# Substitutions in an antibody Fv designed against the RimM PRC barrel domain

The target was the PRC barrel domain of the ribosome maturation factor RimM from Dichelobacter nodosus. The binding site consisted mainly of β-strands and their adjoining loops.

Target sequence: NGQYYWTDVLGLTVINRSGEHLGKVCDIFETGANDVLVINKDGQEYLIPFISERYIDRIDFENKYLYVDWQMAW

Starting Fv: VH: QVQLVQSGAEVKKPGSSVKVSCKASGGTFSLYIIHWVRQAPGQGLEYLGYIIVLIDQANYNEKFKGRVTITADKSTSTAYMELSSLRSEDTAVYYCARNSFGTRGEALDYWGQGTMVTVSS VL: DVVMTQSPLSLPVTLGQPASISCRSSQSTLSRRGRSYLYWFQQRPGQSPRRLIYKASNRSSGVPDRFSGSGSGTDFTLKISRVEAEDVGVYYCMQLLPLLVTFGQGTKLEIK

Folding the sequences together gives this model.
Amino acid sequence: NGQYYWTDVLGLTVINRSGEHLGKVCDIFETGANDVLVINKDGQEYLIPFISERYIDRIDFENKYLYVDWQMAW
Amino acid sequence: QVQLVQSGAEVKKPGSSVKVSCKASGGTFSLYIIHWVRQAPGQGLEYLGYIIVLIDQANYNEKFKGRVTITADKSTSTAYMELSSLRSEDTAVYYCARNSFGTRGEALDYWGQGTMVTVSS
Amino acid sequence: DVVMTQSPLSLPVTLGQPASISCRSSQSTLSRRGRSYLYWFQQRPGQSPRRLIYKASNRSSGVPDRFSGSGSGTDFTLKISRVEAEDVGVYYCMQLLPLLVTFGQGTKLEIK
């Protein structure tokens, strides 16, 4: 659903507004409308909604960061 | 402790509709993806579809598109599955089950107790 | 359309003996990073299904270590190293790809 390619998103380090490192993108589920990110943190996988301007703040492809407005319920 | 509690058994006539509820507790319902699965007597599990509660987005098994509607009410932490134009072959136990955003992303880790729907003339 | 095929469909086993159930997918379960989205569920008589194995080989919390999963791509196996009386029930494989689910037909495990 975005204007990105899978290779551009896989492996990005996900960081929230509190500066917490949530993990790295290891997959993306395309749902036909809004996508769902799969992130890996310490060998565990978690889902994050991949919705621009609601949960995704910006993507820094050069430095390989994905900035999100998301808090995990660890 | 996460729990999914479903509405009680129903007896329906062919051609009617049924709406099964699935009330969640012990977690953050808005983060759930609620899946619906059914099981006819003596048969295996059959998938109906899901709803991503956070964004009110439902997707369905193609077999059931046009007859199934899955919804959620965040204010009551309850998901619903409505199956229309009922036939005798829709007699089954209907289950809800979840994934959740922001937790260990384990598909269908918690299940409801099941709701028996009997379609008979 | 994905079809999940289990074998055998009926599995009588002597207590204390091993059991093995196979599952074949008509399409690869692998993600873009080679991750298998294949799951195993146990349904004891009169109960809701319970997840045993996630992503082909990982045991869910509280599942005894006598249960193990293996395989990748299209061919997967659930093994029980020593069957106990409480293991009676129906076992299902399930594919998640992407969020939509497909179940196998089920394998009924009985103590003979």

Binder residues carry the prefix H: (heavy chain) or L: (light chain), and target residues have none. Numbering is sequential along each chain rather than by an antibody scheme. All structures and binding effects described here were computed, and however plausible, none was measured.

In the starting model, the heavy chain covered a hydrophobic surface around Leu47, Pro49, Tyr55 and Trp70 and reached the Thr31–Asn34 loop. The light chain met Phe29 and the acidic Asp27 and Glu45. Each round modified the best design so far, termed the template, and was compared with it.

## 1. H:L54V/H:I55L

The CDR-H2 pair H:L54V/H:I55L left predicted binding about the same. H:Leu54 had rested against Pro49, Tyr55 and Trp70, whereas the shorter valine only grazed the target. H:Leu55 lay against Pro49, where the isoleucine had met Asn34 and Ile51. The patch appeared to tolerate this rearrangement of aliphatic side chains, and the starting design remained the template.

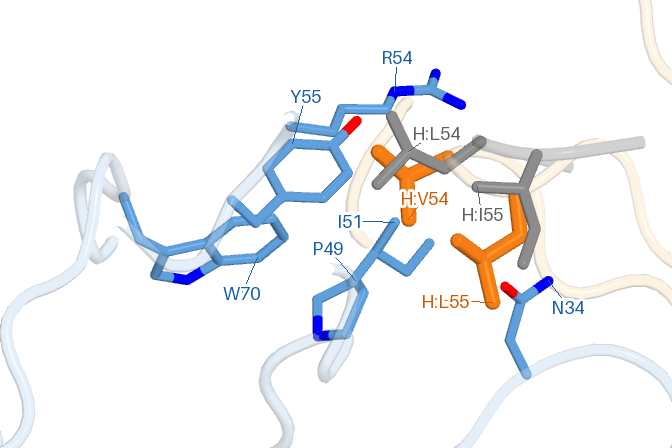
H:L54V/H:I55L near Asn34, Pro49, Tyr55 and Trp70, with old side chains in gray, new ones in orange and target residues in blue. Each close-up shows one of several predicted models, with close polar atoms joined by dashes; the description keeps to bonds found in a majority of the models.

## 2. H:G102M

With H:G102M in CDR-H3, the modelled interface improved greatly. The glycine had formed main-chain hydrogen bonds with Leu47 and Ala73. Methionine kept the bond to Leu47 and added packing against Trp70, which H:Leu31 no longer touched. Covering the indole with a flexible, nonpolar side chain probably outweighed the lost bond, although contacts also shifted elsewhere. This variant became the template.

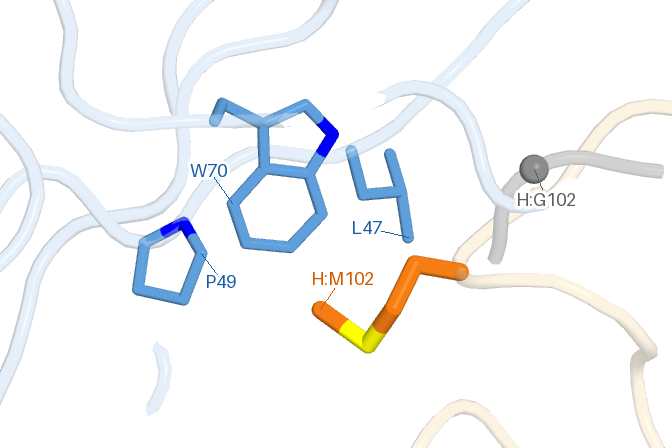
H:G102M beside Leu47, Pro49 and Trp70, with the earlier binder superposed on the new pose.

## 3. L:S31Y

The predicted effect of L:S31Y in CDR-L1 was negative. Neither the template's serine nor the tyrosine made a persistent contact with the target, so the contacts did not explain the loss. Serine was retained.

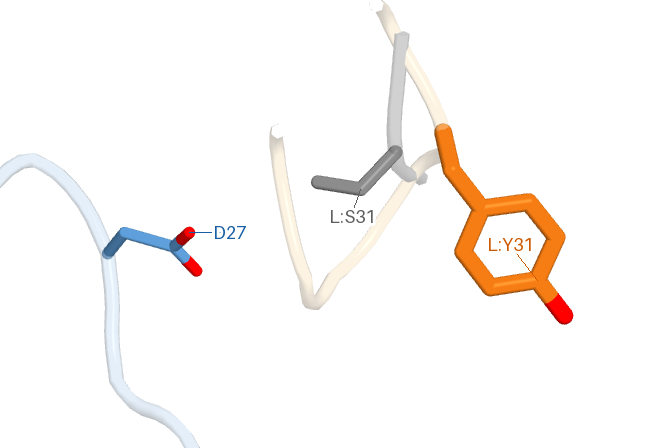
L:S31Y and the target's Asp27.

## 4. L:R33S

L:R33S, also in CDR-L1, came out level with the template in the prediction. The arginine had no stable partner in the template, while serine touched Cys26 and hydrogen-bonded to Glu45. The added contacts brought no net advantage, perhaps because a surface hydrogen bond largely replaces one to water. The substitution was not carried forward.

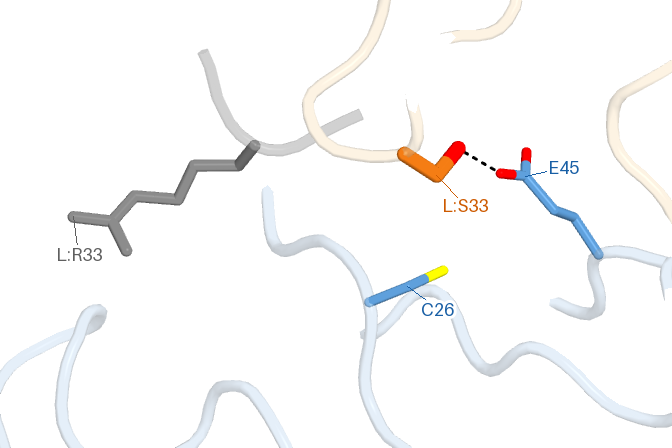
L:R33S with Cys26 and Glu45, the earlier binder overlaid on the new pose.

## 5. L:S31K/L:G34R

The modelled interaction was essentially unchanged by L:S31K/L:G34R. L:Lys31, like the serine, found no lasting contact. L:Gly34 had only brushed Asp27, and L:Arg34 hydrogen-bonded to it through the main chain, which requires no arginine side chain. Neither new charge in CDR-L1 formed a salt bridge, and the template was kept.

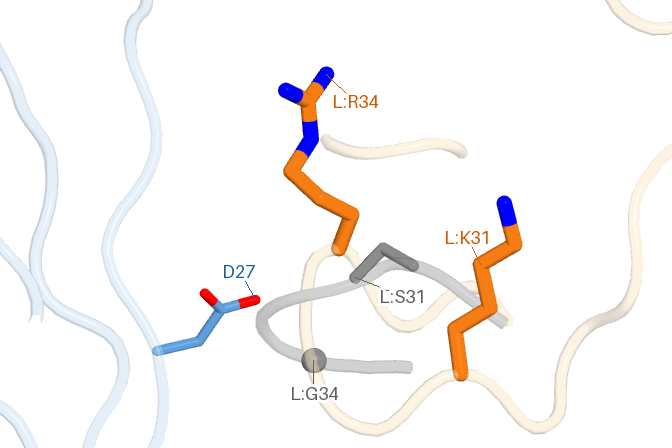
L:S31K/L:G34R shown with Asp27.

## 6. H:Q57L

Predicted binding was weaker after H:Q57L in CDR-H2. The glutamine had lain against Thr31 and hydrogen-bonded to its backbone. Leucine touched Thr31 and Ala33 but could not supply that bond, suggesting that this loop needed a hydrogen-bonding partner more than nonpolar cover. The substitution was dropped.

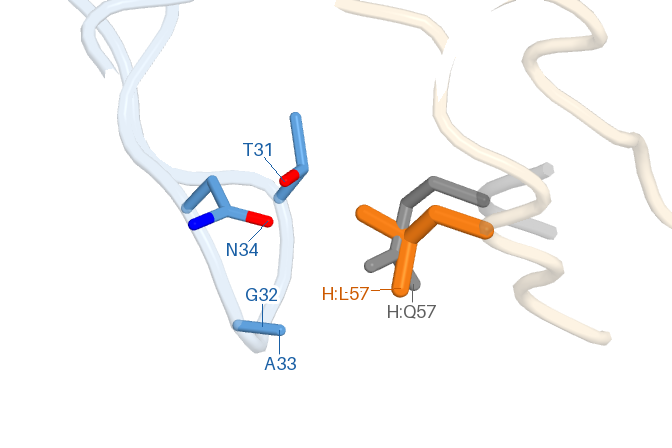
H:Q57L at the loop from Thr31 to Asn34.

## 7. L:L99V

L:L99V in CDR-L3 came out far behind in the prediction. The leucine had packed against Phe29, but the variant could not be placed reliably on the target, leaving its contacts unknown. Valine is shorter and β-branched and may have failed to reach the aromatic ring. Leucine stayed.

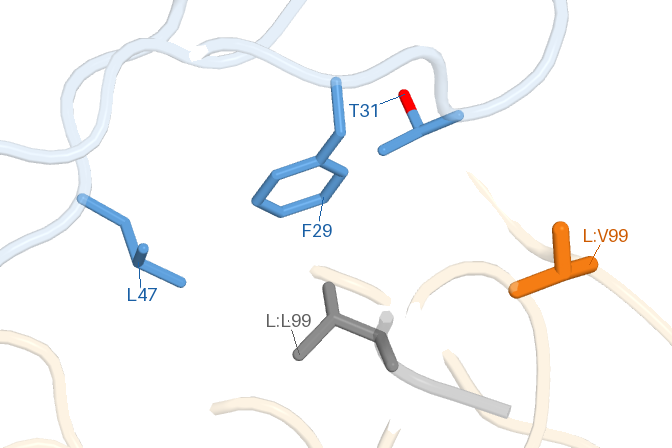
L:L99V near Phe29, Thr31 and Leu47, with the variant superposed on the template's pose.

## 8. H:Y50F/L:L99Q

The modelled interface deteriorated sharply with H:Y50F/L:L99Q. In CDR-H2, phenylalanine lost the marginal contact of H:Tyr50 with Thr31, and H:Gln57 lost its bond to that residue's backbone. The polar L:Gln99 only skimmed Phe29, where leucine had packed. Poorer cover of Phe29 would agree with round 7, but the two substitutions were not separated. Neither was kept.

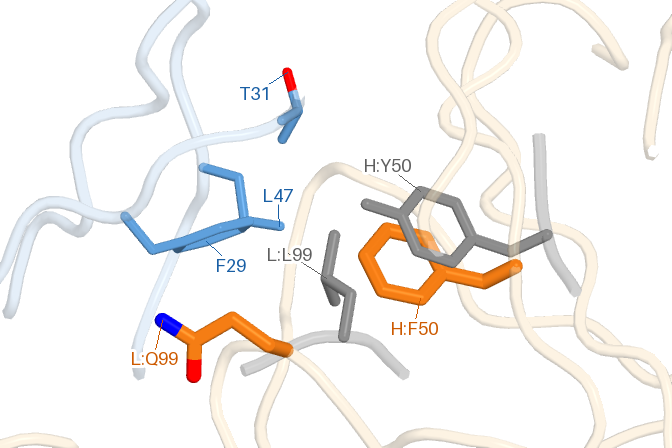
H:Y50F/L:L99Q with Phe29, Thr31 and Leu47.

## 9. L:P98L/L:L99V

L:P98L/L:L99V had a strongly negative predicted effect. Both original CDR-L3 residues had rested on Phe29, and the variant gave no dependable model of the complex. Because L:L99V alone had already caused a large loss, the result said little about L:Leu98. The template was unchanged.

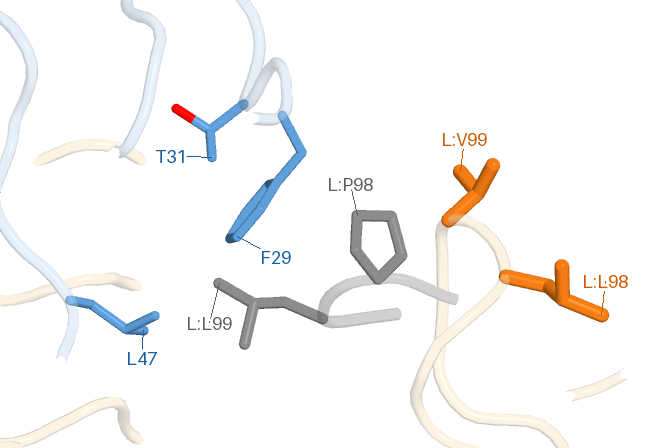
L:P98L/L:L99V overlaid on the template's pose, beside Phe29, Thr31 and Leu47.

## 10. L:P98Y

The single substitution L:P98Y made the modelled interaction much weaker. Tyrosine contacted Phe29 as proline had, and although H:Arg104 left Leu47, other contacts appeared, so the contacts offered no clear explanation. Proline restricts the backbone and may have held CDR-L3 in a shape suited to Phe29. It was retained.

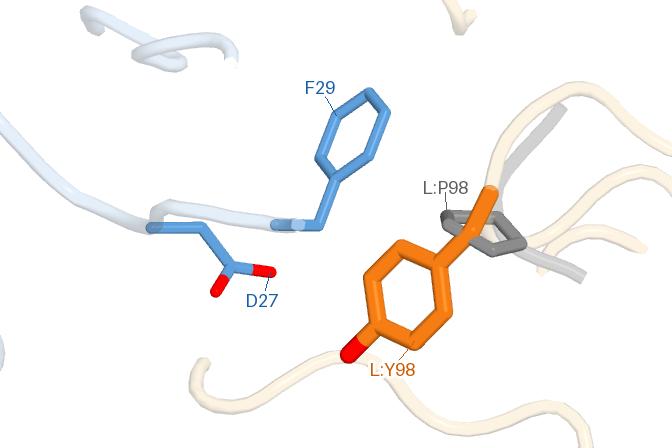
L:P98Y next to Asp27 and Phe29.

## 11. H:Q57D/H:T103Y

Predicted binding was stronger with H:Q57D/H:T103Y. Whereas glutamine had engaged only Thr31, H:Asp57 hydrogen-bonded to Thr31 and Asn34 and to the backbone of Gly32, Ala33 and Asn34. A carboxylate is well suited to accepting bonds from a loop's main-chain NH groups.

In CDR-H3, H:Thr103 had scarcely reached Glu45 and Leu47, while the larger tyrosine lay against Glu45 and Tyr46. A salt bridge between H:Arg104 and Asp27 was lost. Either substitution could have produced the gain, and both entered the template.

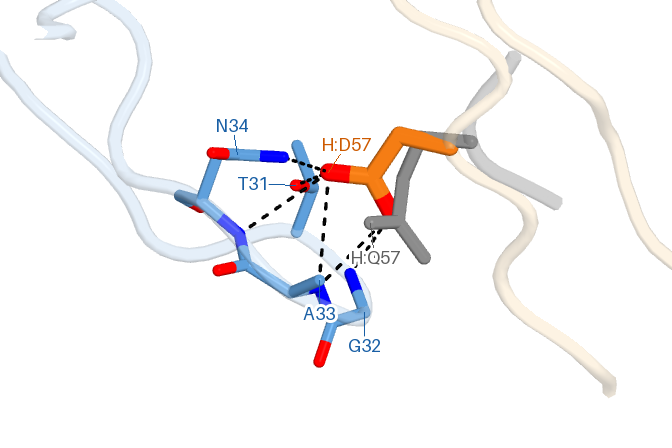
H:Q57D with Thr31, Gly32, Ala33 and Asn34.

## 12. H:I55R

H:I55R in CDR-H2 fell far behind the template in the prediction. The isoleucine had sat among Asn34, Pro49, Ile51 and Tyr55, and no trustworthy placement was obtained for the arginine variant. A long, charged side chain was probably hard to accommodate on this largely nonpolar patch. Isoleucine was kept.

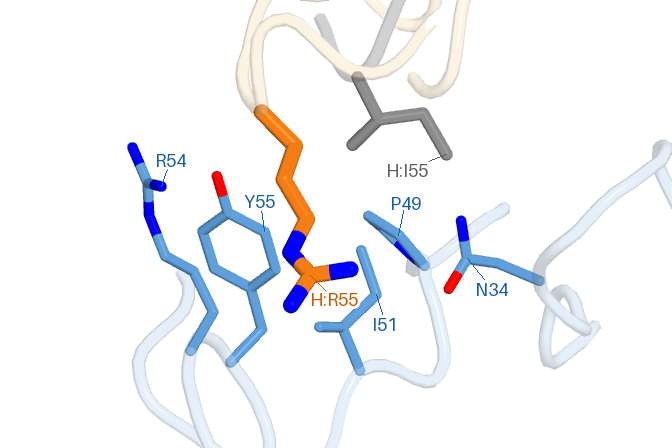
H:I55R with Asn34, Pro49, Ile51, Arg54 and Tyr55.

## 13. L:L99W

After L:L99W, predicted binding was much weaker. Tryptophan preserved the leucine's contact with Phe29 and extended to Thr31 and Leu47, so lost packing did not account for the result. Together with the valine and glutamine variants, this suggested that the position required a nonpolar side chain of about leucine's size and shape. The substitution was discarded.

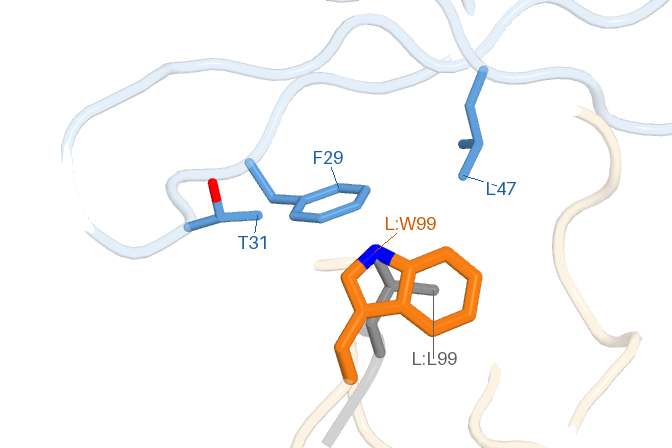
L:L99W against Phe29, Thr31 and Leu47.

## 14. H:D57H

H:D57H caused a large deterioration of the modelled interface. The aspartate's network across the Thr31–Asn34 loop gave way to a hydrogen bond to the Thr31 backbone and packing against Thr31 and Ala33. The bulkier imidazole apparently could not reproduce the carboxylate's geometry, implying that polarity alone was insufficient. Aspartate remained in the template.

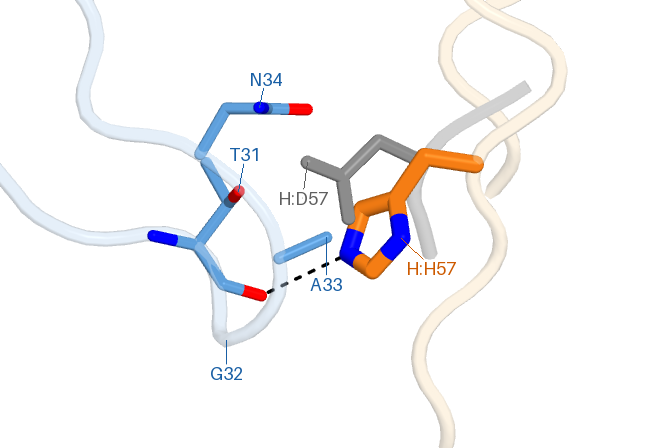
H:D57H beside the Thr31–Asn34 loop.

## 15. H:D57H/H:M102K

The predicted effect of H:D57H/H:M102K was strongly negative. The pair removed the aspartate that bonded to the loop and the methionine that covered Trp70, and the variant's position on the target was too uncertain to assign contacts. Since H:D57H was very damaging alone, any separate cost of the lysine could not be judged. Neither substitution was adopted.

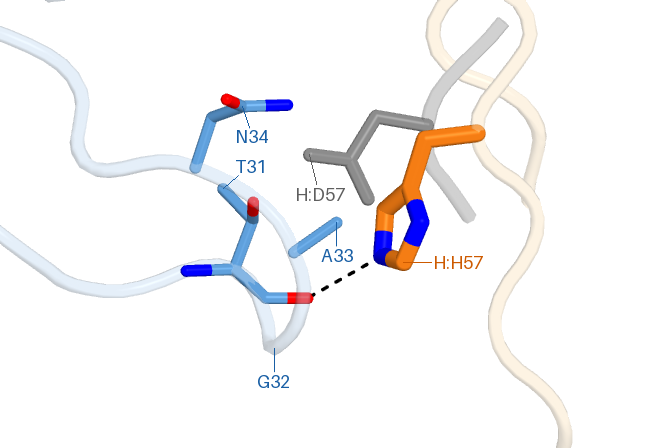
The H:D57H substitution of this pair, with Thr31, Gly32, Ala33 and Asn34.

## 16. H:L54F

The modelled interaction became much weaker with H:L54F. In the template, leucine touched Tyr55 and Trp70, and its backbone hydrogen-bonded to Arg54. Phenylalanine kept both aromatic neighbours and added Pro49 but lacked that bond. The rigid ring may have fitted this surface less well than an aliphatic side chain. Leucine was retained.

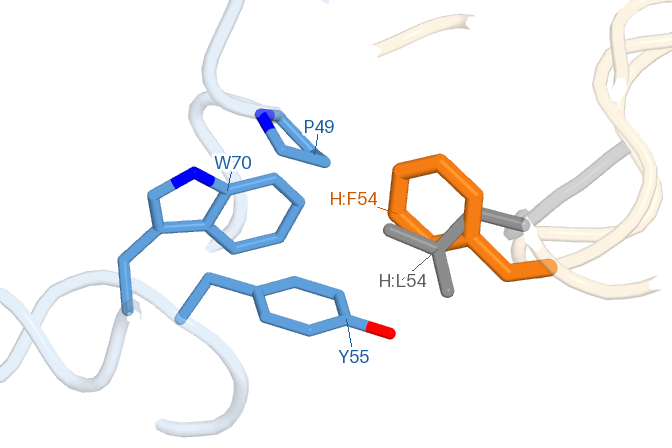
H:L54F among Pro49, Tyr55 and Trp70.

## 17. H:F101M

H:F101M in CDR-H3 came out ahead in the prediction. Although well packed in the starting model, the phenylalanine made only a glancing contact with Tyr46 in the current template. Methionine settled against Leu47 and Pro49 and formed a main-chain hydrogen bond with Leu47, possibly because its flexibility let the loop approach the strand. Elsewhere, L:Arg35 gained a salt bridge with Glu45, and H:Asp57 lost its contacts with Ala33. The variant became the template.

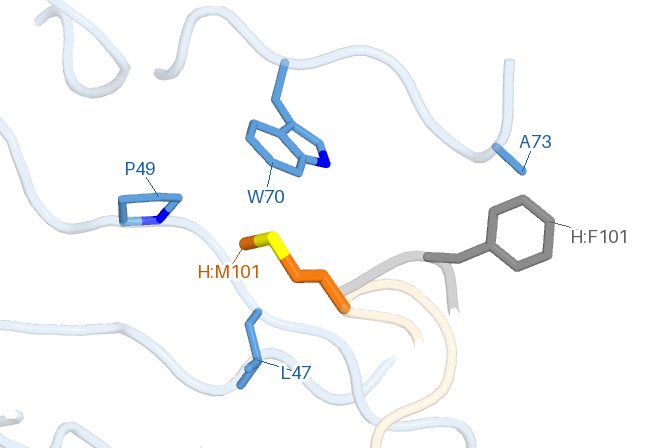
H:F101M with Leu47, Pro49, Trp70 and Ala73.

## 18. H:L54Y

Predicted binding was far weaker with H:L54Y. Leucine had contacted Pro49, Tyr55 and Trp70, and tyrosine kept Tyr55 and Trp70 only. Phenylalanine had fared badly even while touching Pro49, and valine had been tolerated alongside H:I55L, so aromatic bulk seemed a likelier cause than the missing contact. The substitution was not kept.

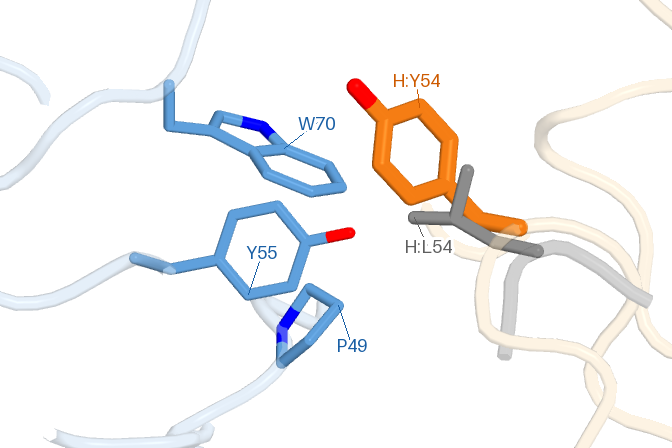
H:L54Y near Pro49, Tyr55 and Trp70.

## Final design and preferences of the site

The best design was the round 17 variant, which carried H:Q57D/H:F101M/H:G102M/H:T103Y. Its predicted binding was much stronger than that of the starting Fv, and its interface was modelled with confidence.

Final Fv: VH: QVQLVQSGAEVKKPGSSVKVSCKASGGTFSLYIIHWVRQAPGQGLEYLGYIIVLIDDANYNEKFKGRVTITADKSTSTAYMELSSLRSEDTAVYYCARNSMMYRGEALDYWGQGTMVTVSS VL: DVVMTQSPLSLPVTLGQPASISCRSSQSTLSRRGRSYLYWFQQRPGQSPRRLIYKASNRSSGVPDRFSGSGSGTDFTLKISRVEAEDVGVYYCMQLLPLLVTFGQGTKLEIK

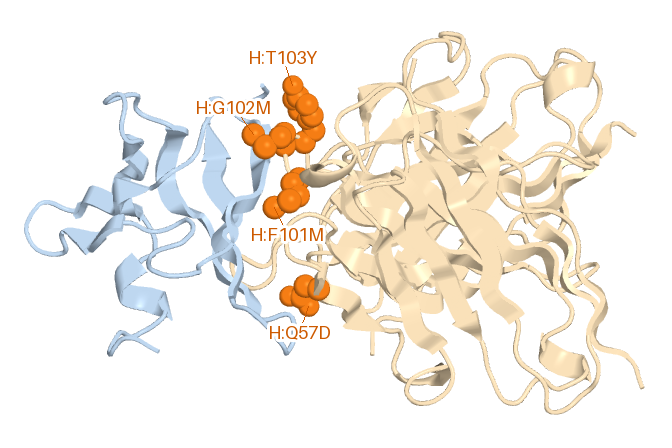
The whole final complex, with the target in pale blue, the binder in pale orange and side chains that differ from the start as orange spheres.

The predictions favored flexible, nonpolar side chains over the target's hydrophobic centre. In the final model, H:Met101 covered Leu47 and Pro49 and paired with the Leu47 backbone, while H:Met102 lay against Tyr46, Trp70 and Met72. Each methionine had improved the prediction as a single substitution. Beside them, the surface around Pro49 and Tyr55 suited the aliphatic H:Leu54 and H:Ile55, and Phe29 was best served by L:Pro98 and L:Leu99.

At the Thr31–Asn34 loop, the predictions favored a compact hydrogen-bond acceptor, H:Asp57, although its advantage over glutamine was never separated from that of H:Tyr103. H:Arg104 and L:Arg35 formed salt bridges with Glu45 but were not varied, and further positive charge in CDR-L1 brought no predicted gain.

The predictions argued against aromatic residues in place of H:Leu54, L:Ser31 or L:Pro98, arginine in place of H:Ile55, leucine or histidine in place of H:Asp57, and either a smaller or a much larger replacement for L:Leu99. Overall, they favored side chains that matched the local shape and polarity over those that merely touched more of the target.